The target is an Activator of HSP90 ATPase 1 family protein from Sphingobacterium, possibly just one domain of it: MERTNTMQFEIAADGRSVHISRQYAAPLEQVWKAWTEASILDQWWAPEPWKCHTKHMDFREGGEWLYSMNGPDGEVAWSRCSYGEIELLSYFEGKDNFCDEHGQPNADMPSMHWRTEFSENEMGTRVENHLRAKSAEDLSQLVDMGFREGFEMGQNNLGDWLANNK

The starting binder was a nanobody: QVKLQQSGGGLVQPGGSLRLSCAASESTPYPNLVGWYRQAPGNQRELVATISDDGSTKYADSVKGRFTISRDNAKNTVYLQMNNLEPGDTAVYYCNLKLFYGNIVGGDYWGQGTQVTVSS

Structure prediction before any mutation:
């Protein structure tokens, strides 16, 4: 029975950067796997009642994660993450791109740079996400569409998954 | 906030046609999905058709070959062309706009609803 930690969500003074921090009561290796293995991401990534389905994941520098979000009425939306630098059990970087089913990006839409960092401590594992938008306006629109709340729903799912898969 | 304004419903005879419109008050740079849903009295709301920002479409089996969803991005408007209408198509039709970013499903906006009635 795990105590739920509060997600910290801070927008930087430049208005285009976000720092998200959350503590998980789970070992570093387990938390790392949950963020880097498609079979686990499929179980927690999407907010209910949506489901994540990975089409392709190549977790390496220069690789990608191509997946769909699948709604309860048959709705489908595609997304792609391109991986940059990866340091095992420490961090990975990426770029989110909006795409079609085949992973073809739309250069006219916003892209976001991500860095996800993992650190072990006496309470388990702390995960820190750093998001940087191209502009403050892009970030403001993302927040207005419910980014903070939706991201927290996903992280609550992860907490539940970790608690049930110790 | 995005507002959705619907038009184009009404009363029609079986075999007739109607075109529904759903106009958004503003565009968005994020991926989006527009769906038409319908709800008959006593039933749950059901998805009829979707169109993504890249033009990809999906249809419920009950309307395939009779309904066509399309979009005009310059006007921020999505259309549902309904042909060969049947009494079972009688319902209130709603348009819905969803926005996406990664695992975020946001901006769940609904139009006000448009009555479609198919009867002689």

The site spanned target helices bearing Leu142, Met145, Phe147 and Phe151, strands bearing Asp96, Phe98 and Trp114, and a loop bearing Trp45 and Trp50. Numbering is sequential along each chain, not by an antibody scheme. Every structure and outcome here is a model's informed estimate, not a measurement. Each variant was built on and compared with the incumbent, the best design so far.

## Lysine in CDR3

Tyr101Lys/Asn103Leu/Ile104Met came out far behind in the prediction. The binder's Tyr101 had hydrogen-bonded to target Asp96 amid hydrophobic side chains, while its Asn103 bonded to the target's Trp45 backbone. The variant could not be placed reliably, but burying lysine's charge may have been costly.

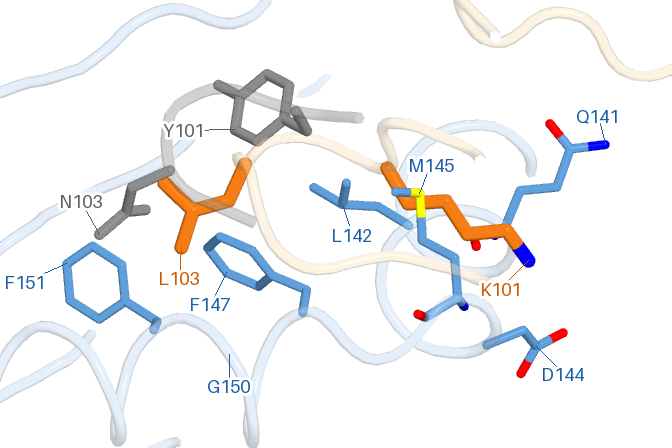
Tyr101Lys and Asn103Leu overlaid on the earlier pose near target Leu142, Phe147 and Phe151, with old side chains gray, new ones orange and target residues blue. In every panel, a dashed line is a polar contact in that particular model; a bond that most other predictions lack is treated as absent in the text.

## Glutamate in CDR1

The calculation strongly disfavored Pro29Ala/Tyr30Glu. Binder Pro29 had rested on target Pro110, and binder Tyr30 on target Phe98, Met112, Leu142 and Met145. No dependable pose emerged; glutamate plausibly suited that oily patch poorly.

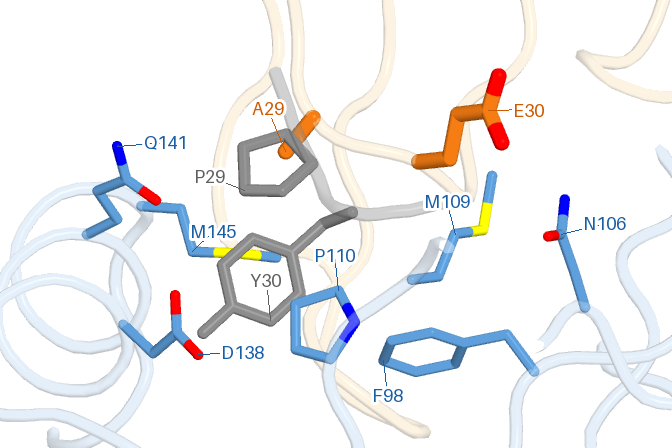
Tyr30Glu and Pro29Ala overlaid on the earlier pose near target Phe98, Pro110 and Met145.

## Aromatics in CDR3

For Leu99Tyr/Phe100Trp/Gly102Tyr, the predicted effect was strongly negative. The binder's Leu99 had touched target Met145, and its Phe100 target Trp50 and Ala77. Enlarging three nearby residues may have crowded the loop, though the pose was too uncertain to tell.

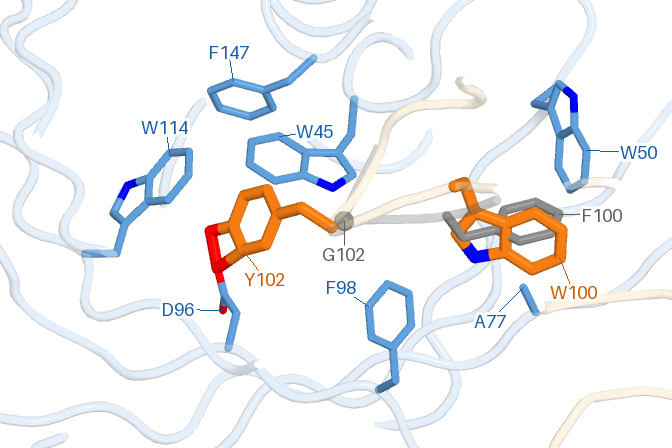
Gly102Tyr and Phe100Trp with target Trp45, Trp50, Asp96 and Trp114.

## Threonine and a pair of charges

Tyr101Thr/Gly106Asp/Gly107Lys fell far behind in the prediction and lacked a trustworthy pose. Threonine has little of tyrosine's reach. Binder Gly107 had also made a backbone hydrogen bond with target Met145, which might depend on glycine's flexibility.

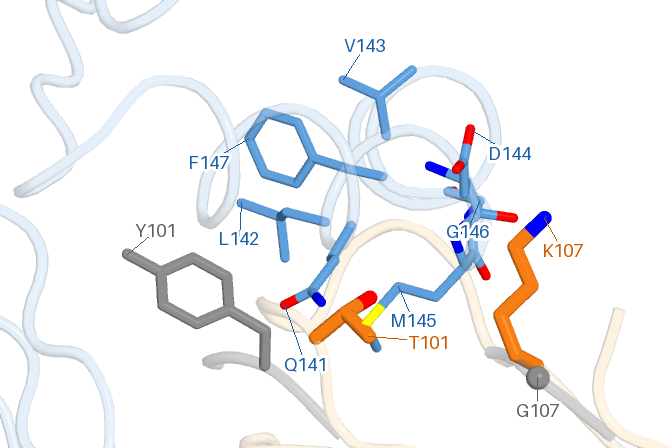
Tyr101Thr and Gly107Lys overlaid on the earlier pose near target Leu142, Met145 and Phe147.

## Changes in two loops

Pro31Phe/Leu33Asp/Tyr101Leu was heavily disfavored by the calculation, with its placement unresolved. The binder's Pro31 had met target Phe98 and Met109, and its Leu33 target Glu75, which aspartate might repel. Leucine also could not reproduce tyrosine's hydrogen bond to target Asp96.

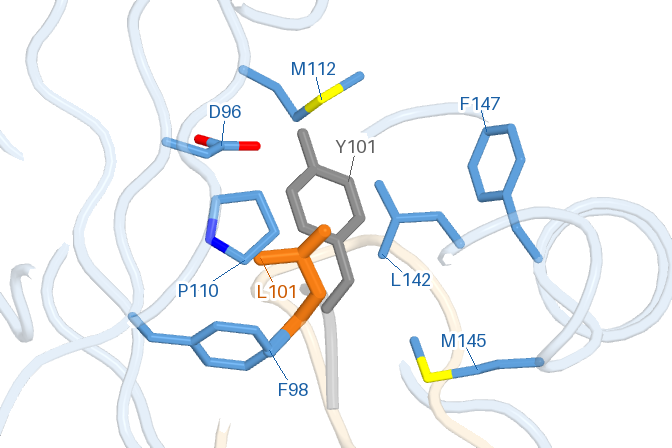
Tyr101Leu with target Asp96, Phe98, Met112 and Phe147.

## Branched side chains

The predicted effect of Leu99Val/Tyr101Ile was sharply negative. Both positions stayed hydrophobic, yet no convincing pose remained. Shorter side chains perhaps failed to reach target Met145 and Asp96, suggesting that greasiness alone was insufficient.

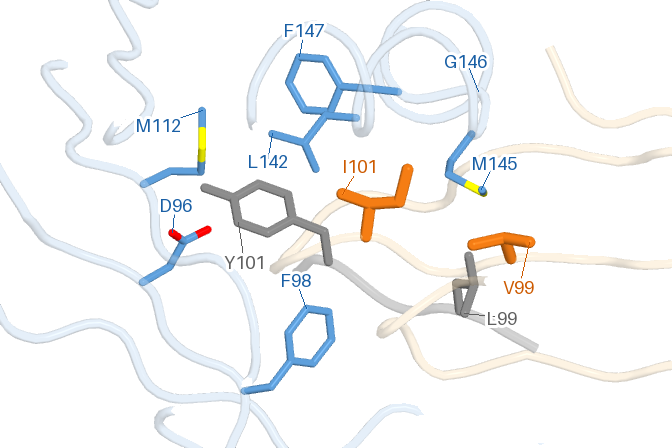
Tyr101Ile and Leu99Val with target Asp96, Leu142, Met145 and Phe147.

## Alanines and a valine

Tyr101Ala/Gly102Ala/Ile104Val trailed far behind in the prediction. The new arrangement was uncertain, but alanine would have vacated most of the space binder Tyr101 filled among target Met112, Trp114 and Phe147.

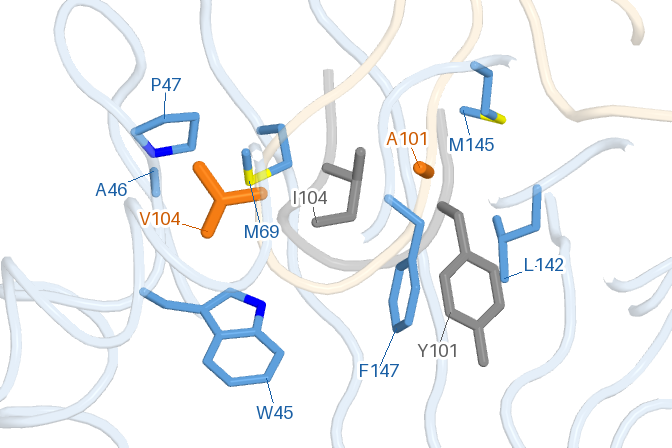
Tyr101Ala and Ile104Val overlaid on the earlier pose near target Trp45, Leu142 and Phe147.

## Aspartate and proline

The calculation came down heavily against Lys58Asp/Ile104Pro and settled on no clear pose. Binder Lys58 had hydrogen-bonded to the target's Gly74 backbone, and binder Ile104 had lain against target Phe147, Gly150 and Phe151. Aspartate is a poor hydrogen-bond donor, and proline may have distorted CDR3.

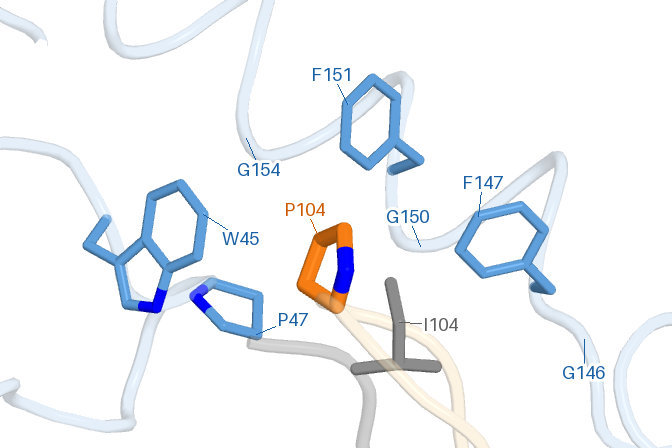
Ile104Pro overlaid on the earlier pose near target Phe147, Gly150 and Phe151.

## Acids in CDR3

Ile104Asp/Gly106Asp had a large negative predicted effect. Binder Gly106 had only grazed target Met145, whereas binder Ile104 faced the target's phenylalanines. Without a reliable pose, the cost of stripping water from charges on that nonpolar surface remained only a likely explanation.

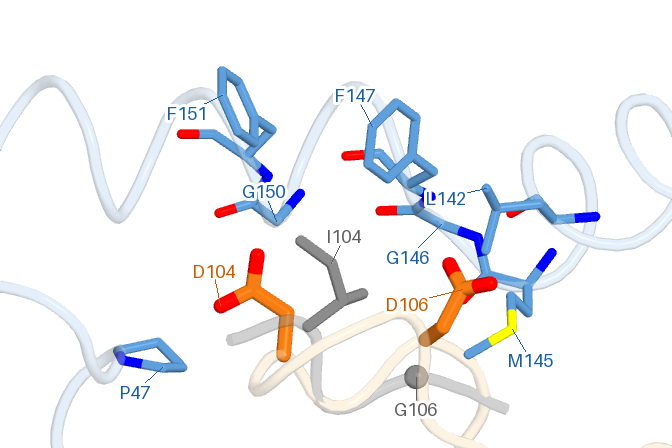
Ile104Asp and Gly106Asp overlaid on the earlier pose near target Met145, Phe147 and Phe151.

## Trimming polar groups

Tyr30Phe/Asp53Gly/Asp54Ala landed far behind in the prediction, without a credible placement. It removed the binder's Tyr30 hydroxyl, its Asp53 side chain beside target Met109, and its Asp54 charge near target Asp100. Those old contacts did not clearly explain so large a drop.

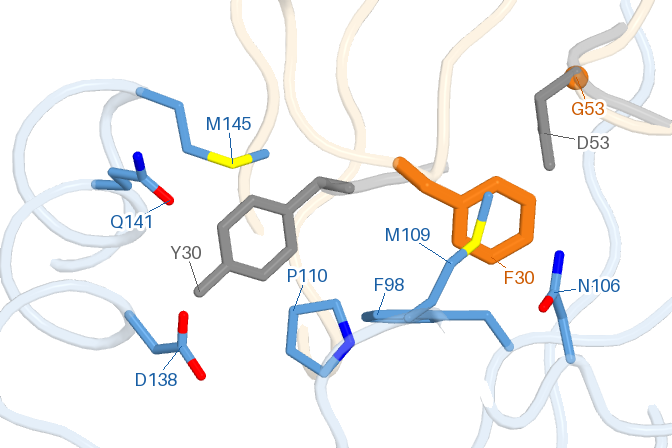
Tyr30Phe and Asp53Gly overlaid on the earlier pose near target Phe98, Met109 and Asp138.

## Tryptophan at 101

Pro29Val/Tyr30Glu/Tyr101Trp was strongly disfavored by the calculation. The binder shifted, and its Trp101 lay against target Phe98, Pro110 and Met112, without tyrosine's bond to target Asp96. Binder Glu30 merely brushed target Met109, while binder Val29 and Pro31 lost packing. Weakened contacts in both loops probably contributed.

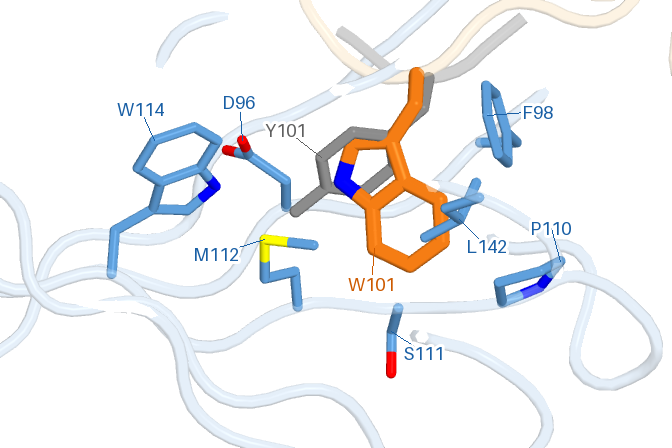
Tyr101Trp with target Asp96, Phe98, Pro110 and Met112.

## Arginine at 102

Gly102Arg/Ile104Val came out ahead in the prediction and became the incumbent. Where glycine had scarcely made contact, binder Arg102 lay against target Trp45 and Trp114 and formed a salt bridge with target Asp96. Arginine's flat, charged tip suits an acid flanked by aromatic rings. Binder Val104 kept isoleucine's partners, so arginine seemed the likelier contributor, though it was not tested alone.

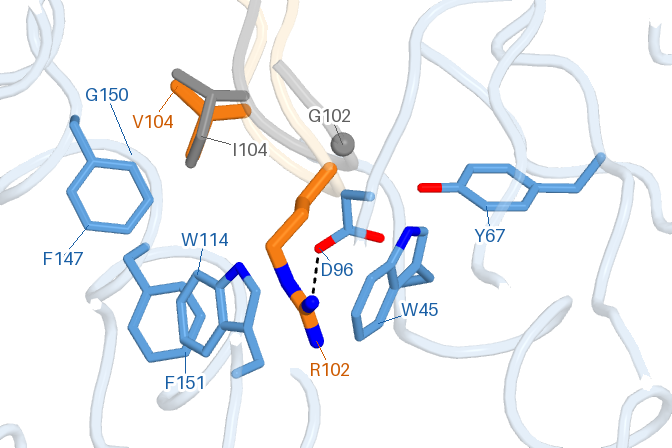
Gly102Arg and Ile104Val with target Trp45, Asp96, Trp114 and Phe151.

## Methionine at 103

The predicted effect of Ser27Asp/Asn103Met/Gly106Ile was negative, so the incumbent stayed. Binder Met103 traded a hydrogen bond for packing against target Trp35, Trp44, Trp45 and Phe151, and binder Ile106 reached target Leu142, Met145 and Phe147. However, binder Asp27 found no stable partner, and binder Tyr30 lost packing and its bond to the target's Asp138 backbone. Losses in CDR1 may have outweighed the added packing.

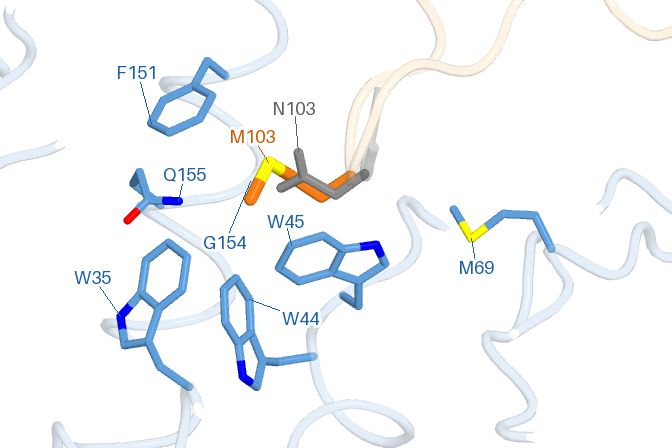
Asn103Met with target Trp35, Trp44, Trp45 and Phe151.

## Leucines and a glycine

The calculation favored Asp54Gly/Phe100Leu/Val105Leu, which took over as incumbent. Glycine removed a binder charge close to target Asp100, presumably easing repulsion. Binder Leu100 kept target Trp50 and Ala77 and added Met69, while binder Leu105 retained target Trp50 but not Pro47. CDR1 lost some packing, and no single mutation could be credited.

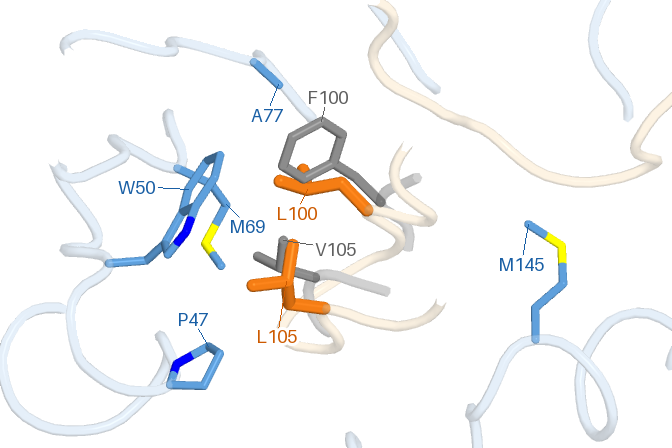
Phe100Leu and Val105Leu with target Pro47, Trp50, Met69 and Ala77.

## Phenylalanine at 103

Tyr30Leu/Lys58Asn/Asn103Phe moved ahead in the prediction and was kept. Binder Phe103 exchanged asparagine's hydrogen bond for a place among target Trp35, Trp44, Trp45, Phe151 and Gly154, a natural setting for a ring. Methionine had reached much the same pocket in a losing variant, so filling it did not guarantee a gain. Binder Asn58 preserved the bond to target Gly74 and added contact with Val76. Binder Leu30 gave up tyrosine's hydrogen bonds but still touched target Asp138 and Leu142.

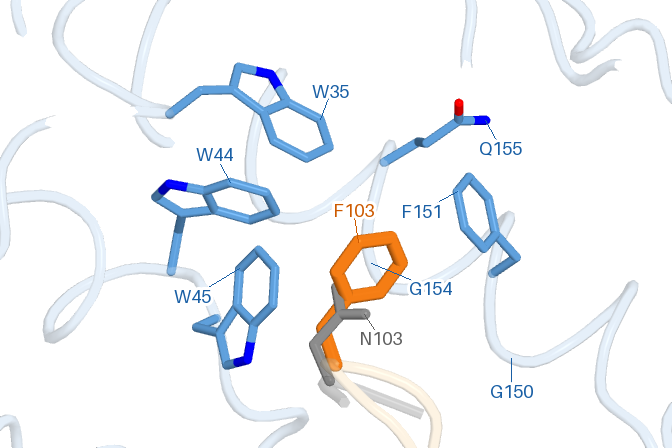
Asn103Phe with target Trp35, Trp44, Trp45 and Phe151.

## What the target wants

The best design combined Tyr30Leu/Asp54Gly/Lys58Asn/Phe100Leu/Gly102Arg/Asn103Phe/Ile104Val/Val105Leu and came out far ahead of the start, with a confidently predicted interface: QVKLQQSGGGLVQPGGSLRLSCAASESTPLPNLVGWYRQAPGNQRELVATISDGGSTNYADSVKGRFTISRDNAKNTVYLQMNNLEPGDTAVYYCNLKLLYRFVLGGDYWGQGTQVTVSS

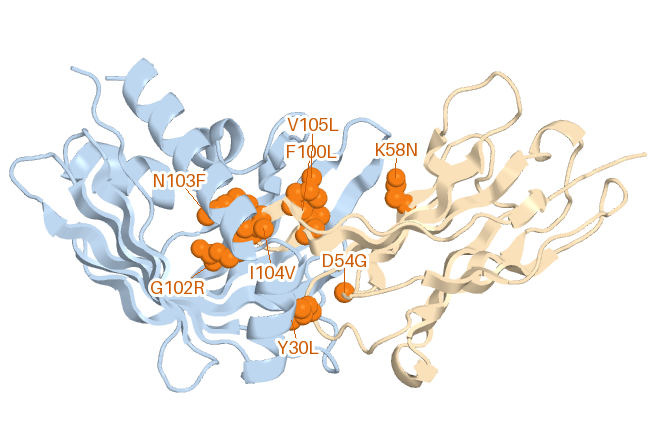
The whole final complex, with the target pale blue, the binder pale orange and side chains that differ from the start as orange spheres.

The predictions favor an interface carried by CDR3. At its center, binder Tyr101 and Arg102 both engage target Asp96 while packing against nonpolar neighbors. Every variant replacing Tyr101 fell far behind, although each carried other mutations too.

Around that pair, the predictions favor hydrophobic binder residues: Phe103 in the tryptophan-lined pocket, Val104 against target Phe147 and Phe151, Leu100 and Leu105 on target Trp50, and Leu99 on target Met145, to which binder Gly107 makes a backbone bond. Farther out, they favor a nonpolar side chain at binder position 30, a hydrogen-bond donor at 58 and no negative charge at 54.

With the caveat that mutations always came in groups, the predictions argue against replacing binder Tyr101, placing acids at 30 or 104, putting proline at 104, or enlarging 99, 100 and 102 into bulky aromatics together.